The target was the DUF2087 domain-containing protein from Syntrophomonas.

Target sequence: MENKKIISRENFIKRLLNIFLRSGLSEFPSDYTNLHVLLKSAILTLDKTAIFSEKEINRNLDYWISNISNLTPMKDIDHVTLRRMLVDAGYLTRNRDGSCYQVSLSGDGQPVFDDAIEQVDVIAVIKSEREEIARRKREYMEKLNSP

Starting nanobody, numbered sequentially along the chain: QVQLQESGGGLVQAGGSLRLSCAASGNTSGIAEMGWYRQAPGKERELVASILRDYGGYYADSVKGRFTISRDNAKNTVYLQMNSLKPEDTAVYYCAARLSSRDFDTPGRGGGFDYWGQGTQVTVSS

Here is the predicted structure of the unmutated complex.
Amino acid sequence: MENKKIISRENFIKRLLNIFLRSGLSEFPSDYTNLHVLLKSAILTLDKTAIFSEKEINRNLDYWISNISNLTPMKDIDHVTLRRMLVDAGYLTRNRDGSCYQVSLSGDGQPVFDDAIEQVDVIAVIKSEREEIARRKREYMEKLNSP
Amino acid sequence: QVQLQESGGGLVQAGGSLRLSCAASGNTSGIAEMGWYRQAPGKERELVASILRDYGGYYADSVKGRFTISRDNAKNTVYLQMNSLKPEDTAVYYCAARLSSRDFDTPGRGGGFDYWGQGTQVTVSS
């Protein structure tokens, strides 16, 4: 049976939540699939048809990092580091002098993402789950303090 | 403009271990990903393991838990530690490297590895 490694929308969201709802993200994941889920999640917010200047791509990635940082600690991964990894992994291409960037098609060595992932609102998914975790924690603490 | 030189292959009994090394030379600053492929007689070449910089270690299902890929960026060298070797691991192992960027003006290869070593034989006897 021929098998391509396909990341379903469900598996993508599950991995996404595991990555971002742990105690701080200080480095890229060592796991192949988790690394690519993180990188894909950053690229989902970018206009696939745009050509970005370096300032524009930096601003977009910094917005993404800032939104994540409001929901969970992100230490030691800044927009420059993220941009470099996105280029290294083939999610962004750039011209020779580094002045222009665009979203690229996936290459060999990347997992195949289910098309349904393109519709995922990453920030909303993380925010919703963080709120649900906080609600469950409050309910548990209320039970511990109940007579 | 990258040369890859494998070493560490050889003959080993089943259950044994080998460590393959691949040293990259030349213009290595653009290498983002390094990995190992293998090809057994009469079979297609398959990706065994790869690593993107120091992260994202990938392993074929047939080697998960037995093989470990690592990279020493200071030496531009990638390693494949192969433990619990089986006769079916017998193959020629090829080091491969992929460049990190593709210019708009020079549409690159669509993915896949750009540079390859000559290969090193691994033979696992029963």
């Amino acid at each position: 049976m021929e098998n391509k490694k396909i990341i379903s929308r469900e598996n993508f969201i599950k991995r996404l939540l595991n990555i971002f709802l742990r105690s701080g993200l200080s480095e890229f994941p060592s796991d192949y699939t988790n690394l690519h889920v993180l990188l894909k999640s950053a690229i989902l917010t970018l206009d696939k048809t745009a050509i970005f200047s370096e300032k524009e791509i930096n601003r977009n990635l910094d917005y993404w990092i800032s939104n994540i940082s409001n929901l969970t600690p992100m230490k030691d991964i800044d927009h420059v580091t993220l941009r470099r990894m996105l280029v290294d992994a083939g999610y962004l291409t750039r011209n020779r002098d580094g002045s222009c960037y665009q979203v690229s098609l996936s290459g060999d060595g990347q997992p195949v993402f289910d098309d349904a992932i393109e519709q995922v609102d990453v920030i909303a998914v993380i925010k919703s789950e963080r709120e649900e975790i906080a609600r469950r924690k409050r309910e548990y603490m209320e039970k511990l303090n109940s007579p | 403009q990258v040369q890859l030189q494998e070493s560490g292959g050889g003959l080993v009994q089943a259950g044994g271990s080998l460590r393959l090394s691949c040293a990259a030379s030349g213009n290595t600053s653009g290498i983002a990903e390094m990995g190992w492929y293998r090809q057994a007689p009469g079979k297609e070449r398959e990706l065994v393991a790869s690593i993107l910089r120091d992260y994202g270690g990938y392993y074929a299902d047939s080697v998960k838990g037995r093989f470990t890929i690592s990279r020493d960026n200071a030496k531009n060298t990638v390693y494949l530690q192969m433990n619990s070797l089986k006769p079916e691991d017998t193959a020629v192992y090829y080091c491969a490297a992929r460049l990190s960027s593709r210019d708009f003006d020079t549409p690159g290869r669509g993915g896949g590895f750009d540079y390859w070593g000559q290969g090193t034989q691994v033979t696992v006897s029963s």

All structures and effects described here were predicted by computation, not measured.

## Variant 1: L52→F/F104→Y

In the starting design, the first reference, CDR2 residue L52 packed against target L35, M85, D88 and A89. F104 in CDR3 lay against target T93–N95 and C100–Q102. Enlarging both was computed to be strongly unfavorable, and no reliable pose emerged. Either site may have lacked room.

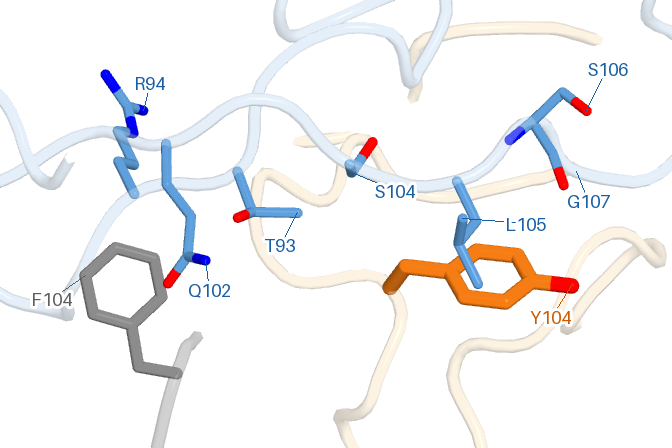
F104→Y overlaid on the reference pose near target T93, R94 and Q102, with the old side chain gray, the new one orange and target residues blue. Dashes in these pictures mark polar contacts in a single prediction; a bond that most other predictions lack is treated as absent in the text.

## Variant 2: G56→T/G57→Y

These CDR2 glycines made backbone-to-backbone hydrogen bonds, G56 with target P29 and S30, and G57 with target S30 and Y32. The substitutions were computed to be highly unfavorable, leaving the placement uncertain. One of the added side chains may have disturbed this close backbone pairing.

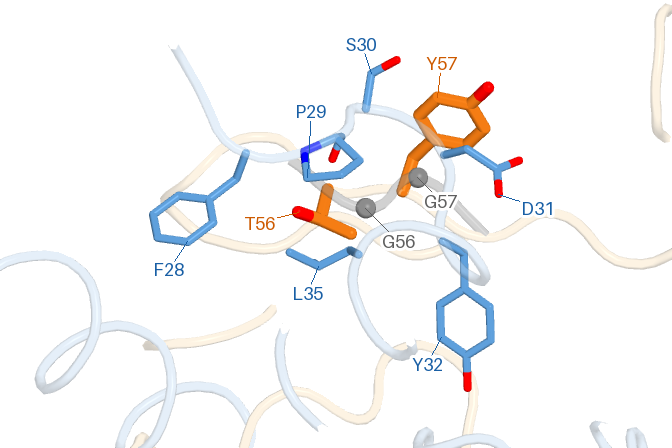
G56→T/G57→Y overlaid on the reference pose beside target P29, S30 and Y32.

## Variant 3: Y55→N/S101→Y

Y55 in CDR2 rested on target E27, F28 and M85, while S101 in CDR3 grazed target V87. The computed effect was very unfavorable, with no dependable complex. Asparagine probably could not replace the ring's nonpolar surface, though added bulk at 101 could also have mattered.

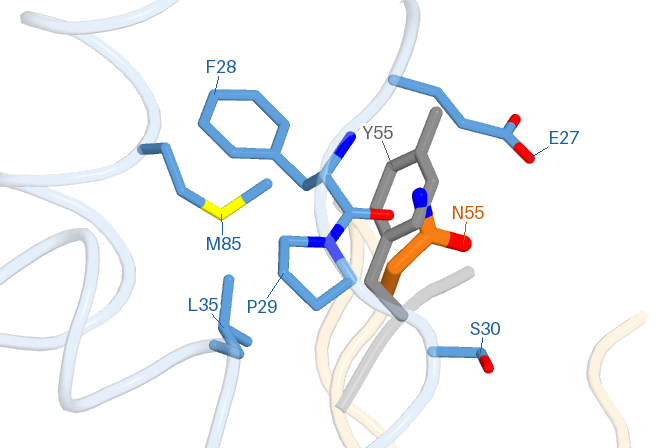
Y55→N overlaid on the reference pose near target E27, F28 and M85.

## Variant 4: G56→H/D103→S/F104→Y

Besides the backbone bonds of G56 and the packing of F104, this variant involved D103, which lay against target N95 and formed a salt bridge with target R96. It was computed to be sharply unfavorable and had no trustworthy pose. Crowding at 56 or 104, or the lost charge, could have been responsible.

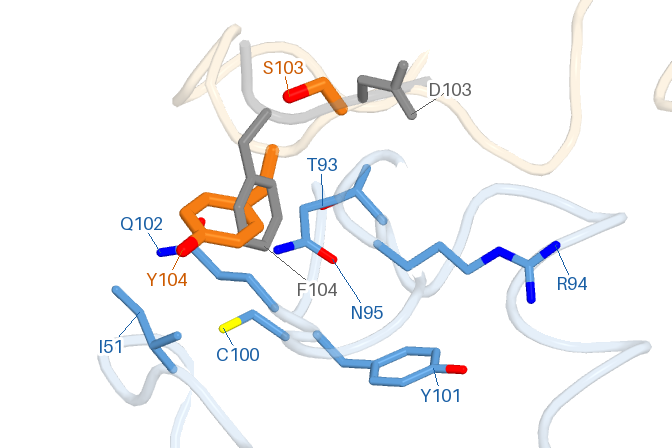
D103→S/F104→Y near target T93, R94, N95 and Q102.

## Variant 5: Y55→D/G110→E

Y55 covered target F28 and M85 next to E27, and G110 in CDR3 brushed target D108. Making both acidic was computed to be heavily unfavorable, and the pose was unresolved. Repulsion from E27 and D108 may have compounded the loss of the ring.

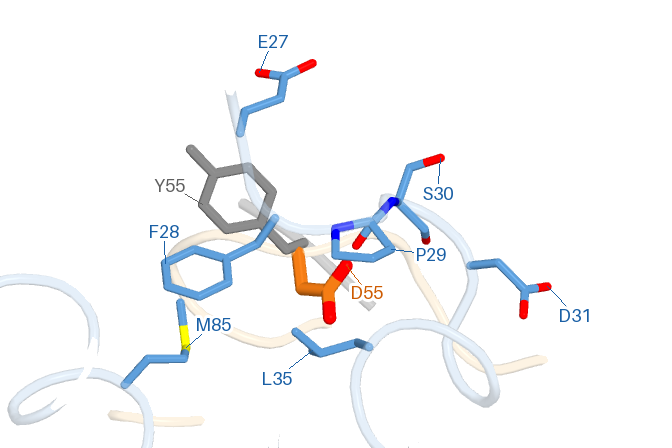
Y55→D overlaid on the reference pose near target E27, F28 and M85.

## Variant 6: D54→K/F104→P/D105→E

Neither D54 in CDR2 nor D105 in CDR3 had a consistent target contact, whereas F104 packed broadly around target T93 and Q102. The combination was computed to be favorable and became the reference. P104 only skimmed T93 and Q102, and K54 and E105 made no lasting contacts, so contacts did not explain the gain. Proline may have stiffened the loop, or lysine may have suited nearby acidic target residues, but neither was tested alone.

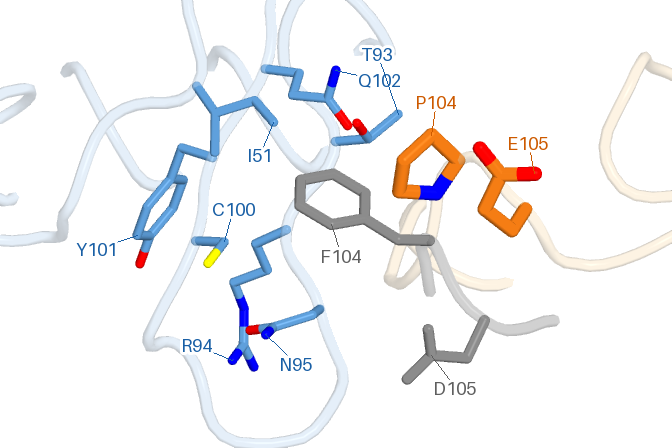
F104→P/D105→E near target T93, R94 and Q102.

## Variant 7: L52→I/Y55→F/R98→F

L52 and Y55 both packed on target M85, and R98 in CDR3 hydrogen-bonded to the backbone of target D88. Against the new reference, the variant was computed to be strongly unfavorable, with no settled pose. Phenylalanine could not donate arginine's hydrogen bond, although the subtler CDR2 substitutions may also have contributed.

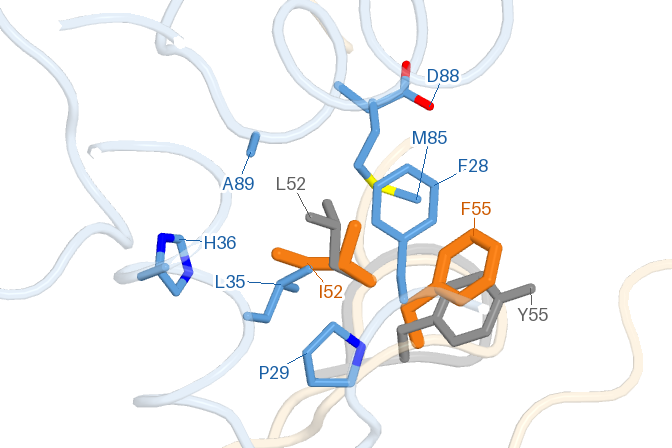
L52→I/Y55→F overlaid on the reference pose near target F28, L35, M85 and A89.

## Variant 8: L52→F/D103→T

L52 sat against target L35, M85, D88 and A89, while D103 now only brushed target R94 and N95. This pair was computed to be very unfavorable, and no reliable complex formed. Together with variant 1, it suggested that phenylalanine was too large for position 52.

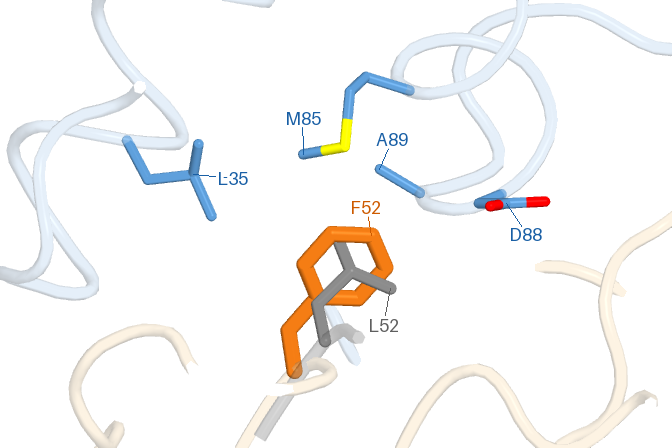
L52→F among target L35, M85, D88 and A89.

## Variant 9: R53→G/S101→P

R53 in CDR2 formed a salt bridge with target D88, and S101 lightly touched target V87, G90 and L92–R94. The computation gave a large unfavorable effect. G53 had no stable contact, P101 grazed only V87 and R94, and binder G57 lost its backbone bond to target Y32. Removing the salt bridge may have loosened CDR2, with proline possibly also reshaping CDR3.

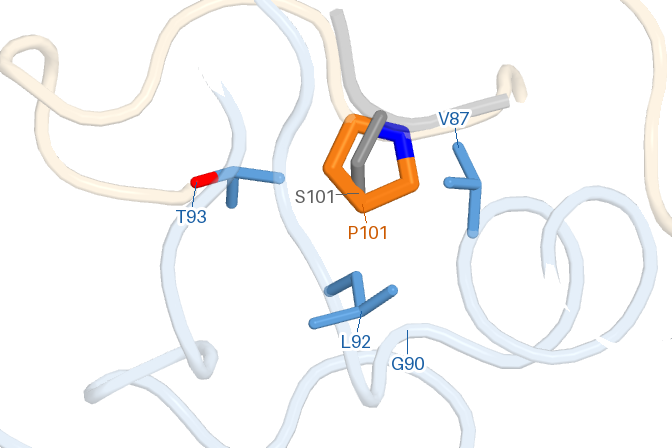
S101→P near target V87, G90, L92 and T93.

## Variant 10: R98→H/G110→K

R98 bonded to the backbone of target D88, and G110 sat at the edge of target D108. Substituting both was computed to be highly unfavorable. H98 lost steady contact, probably because it was too short. K110 merely grazed D108 despite their opposite charges.

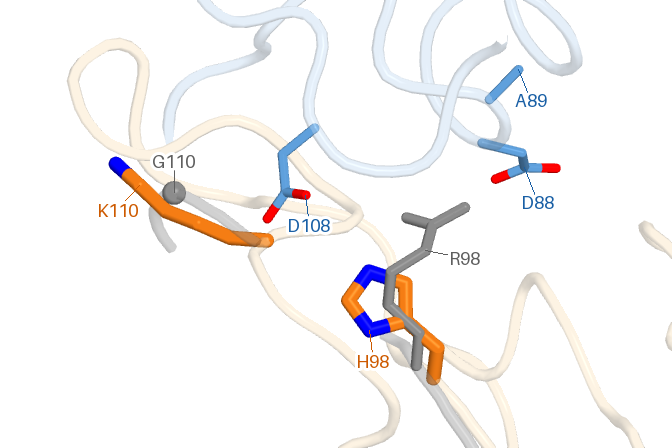
R98→H/G110→K near target D88, A89 and D108.

## Variant 11: Y55→F/S100→Y

Y55 lay on target E27, F28 and M85, and S100 in CDR3 hydrogen-bonded to target D88. The result was computed to be sharply unfavorable, with an uncertain pose. Tyrosine may not have fitted where the small serine reached D88, though the missing hydroxyl at 55 could not be excluded as a cause.

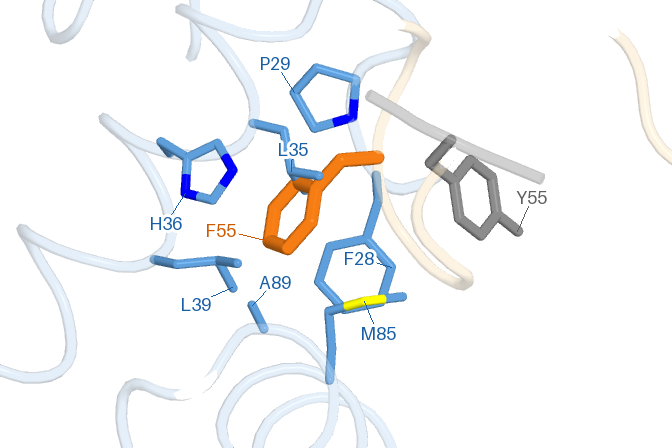
Y55→F overlaid on the reference pose near target F28, L35 and M85.

## Variant 12: Y58→F/S101→P/R102→A

Y58 in CDR2 packed on target Y32, while binder S101 and R102 lightly touched the target around R94. A heavily unfavorable effect was computed, and no credible pose remained. Since phenylalanine preserved the ring at 58, a distorted CDR3 was a plausible cause.

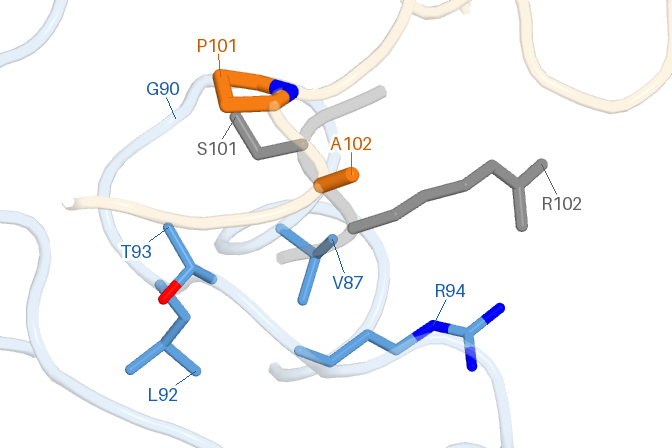
S101→P/R102→A overlaid on the reference pose near target V87, T93 and R94.

## Variant 13: Y55→V/S101→E/R102→N

Y55 covered target F28 and M85, S101 skimmed target V87 and its neighbors, and R102 brushed target R94 and N95. These substitutions were computed to be strongly unfavorable, without a dependable pose. Valine offered less packing surface, and the added acid may have been unwelcome near target D88.

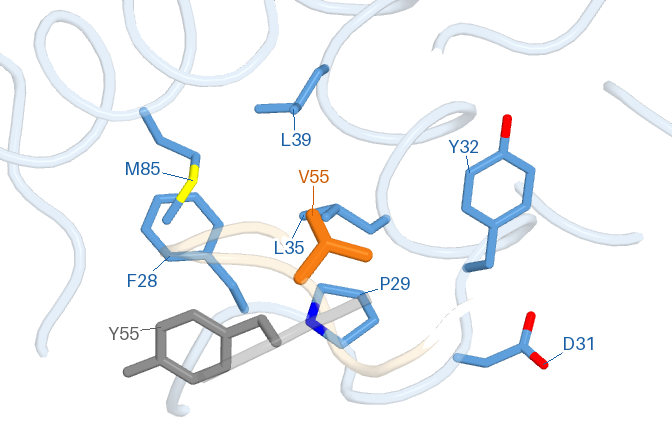
Y55→V overlaid on the reference pose near target F28, P29 and M85.

## Variant 14: Y55→M/R102→L

Y55 packed on target E27, F28 and M85, and R102 had marginal contact with target R94 and N95. The two hydrophobic replacements were computed to be very unfavorable, and the placement was unclear. Nonpolar character alone may not have replaced tyrosine's shape, although losing the arginine could also have counted.

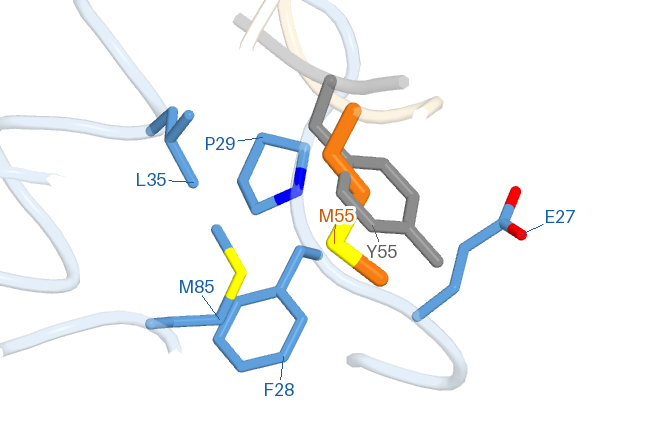
Y55→M near target E27, F28 and M85.

## Variant 15: G57→L/G111→S

G57 made backbone bonds with target S30 and Y32, and G111 in CDR3 grazed target D108. This variant was computed to be favorable and was carried forward as the reference. L57 kept both bonds and packed on S30, S111 packed against and hydrogen-bonded to D108, and binder Y55 gained contact with target P29. Both substitutions added contacts, so either could have supplied the gain. Position 57 evidently accepted a side chain, making G56→T or tyrosine's bulk the likelier problem in variant 2.

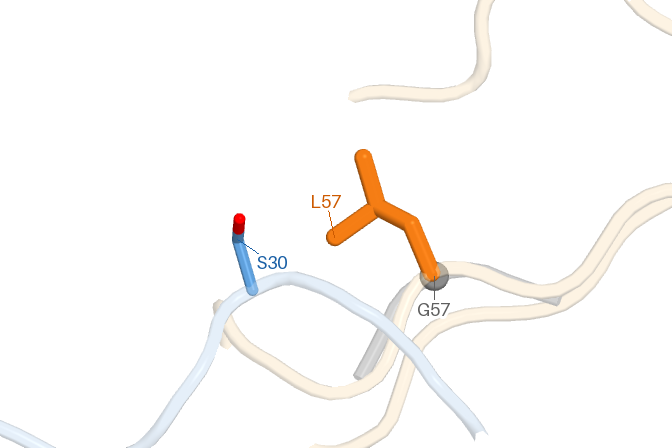
G57→L beside target S30.

## Variant 16: R53→G/Y58→H/P104→W

R53 paired with target D88, Y58 lay on target Y32, and P104 now packed on target T93. The combination was computed to be unfavorable, by a plain rather than a large margin. G53 lost the salt bridge, while H58 stayed against Y32. W104 spread over target I51, T93–N95, C100 and Y101 and made a backbone bond with R94. Those additions apparently did not offset the loss at D88, though no substitution was isolated.

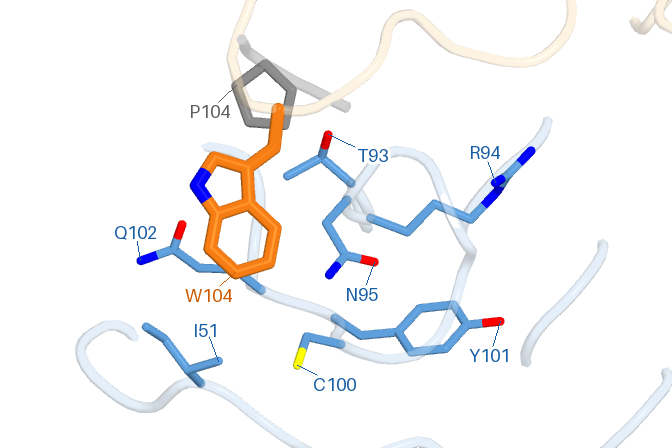
P104→W near target I51, T93, R94, N95 and Y101.

## The resulting design

Variant 15 was the best overall, carrying D54→K/G57→L/F104→P/D105→E/G111→S. It was computed to be far more favorable than the start, and its interface was predicted with confidence.

Final sequence: QVQLQESGGGLVQAGGSLRLSCAASGNTSGIAEMGWYRQAPGKERELVASILRKYGLYYADSVKGRFTISRDNAKNTVYLQMNSLKPEDTAVYYCAARLSSRDPETPGRGSGFDYWGQGTQVTVSS

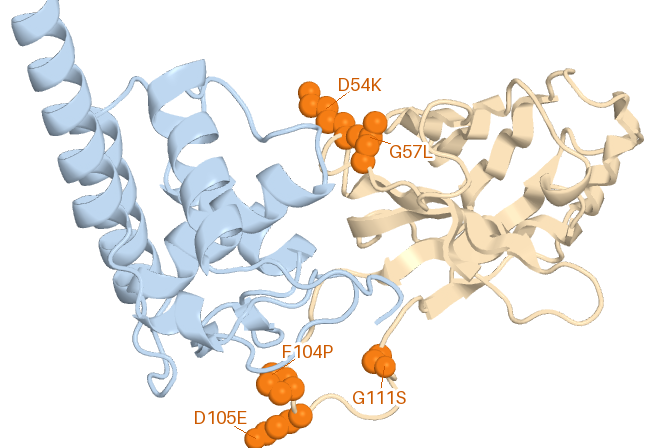
The final complex, with the target pale blue, the binder pale orange and side chains that differed from the start as orange spheres.

## What the predictions favored

The predictions favored a largely preserved CDR2. Binder L52 supplied a medium-sized aliphatic group against target L35, M85 and A89. Y55 laid its ring on target E27–P29 and M85, and Y58 packed on target Y32. G56 and L57 paired backbones with target P29, S30 and Y32.

Target D88 was the polar center, favoring a salt bridge from binder R53, a long donor reaching its backbone from R98, and a small hydroxyl from S100. Farther along CDR3, the best design had D103 bonded to the backbone of target R94, a compact P104 on target T93, and S111 bonded to target D108.

The predictions argued against replacing L52, Y55 or G56, removing the donors around target D88, or putting proline at binder position 101. Broad aromatic packing at 104 was not required. Every variant combined substitutions, so these preferences remained inferences about individual positions.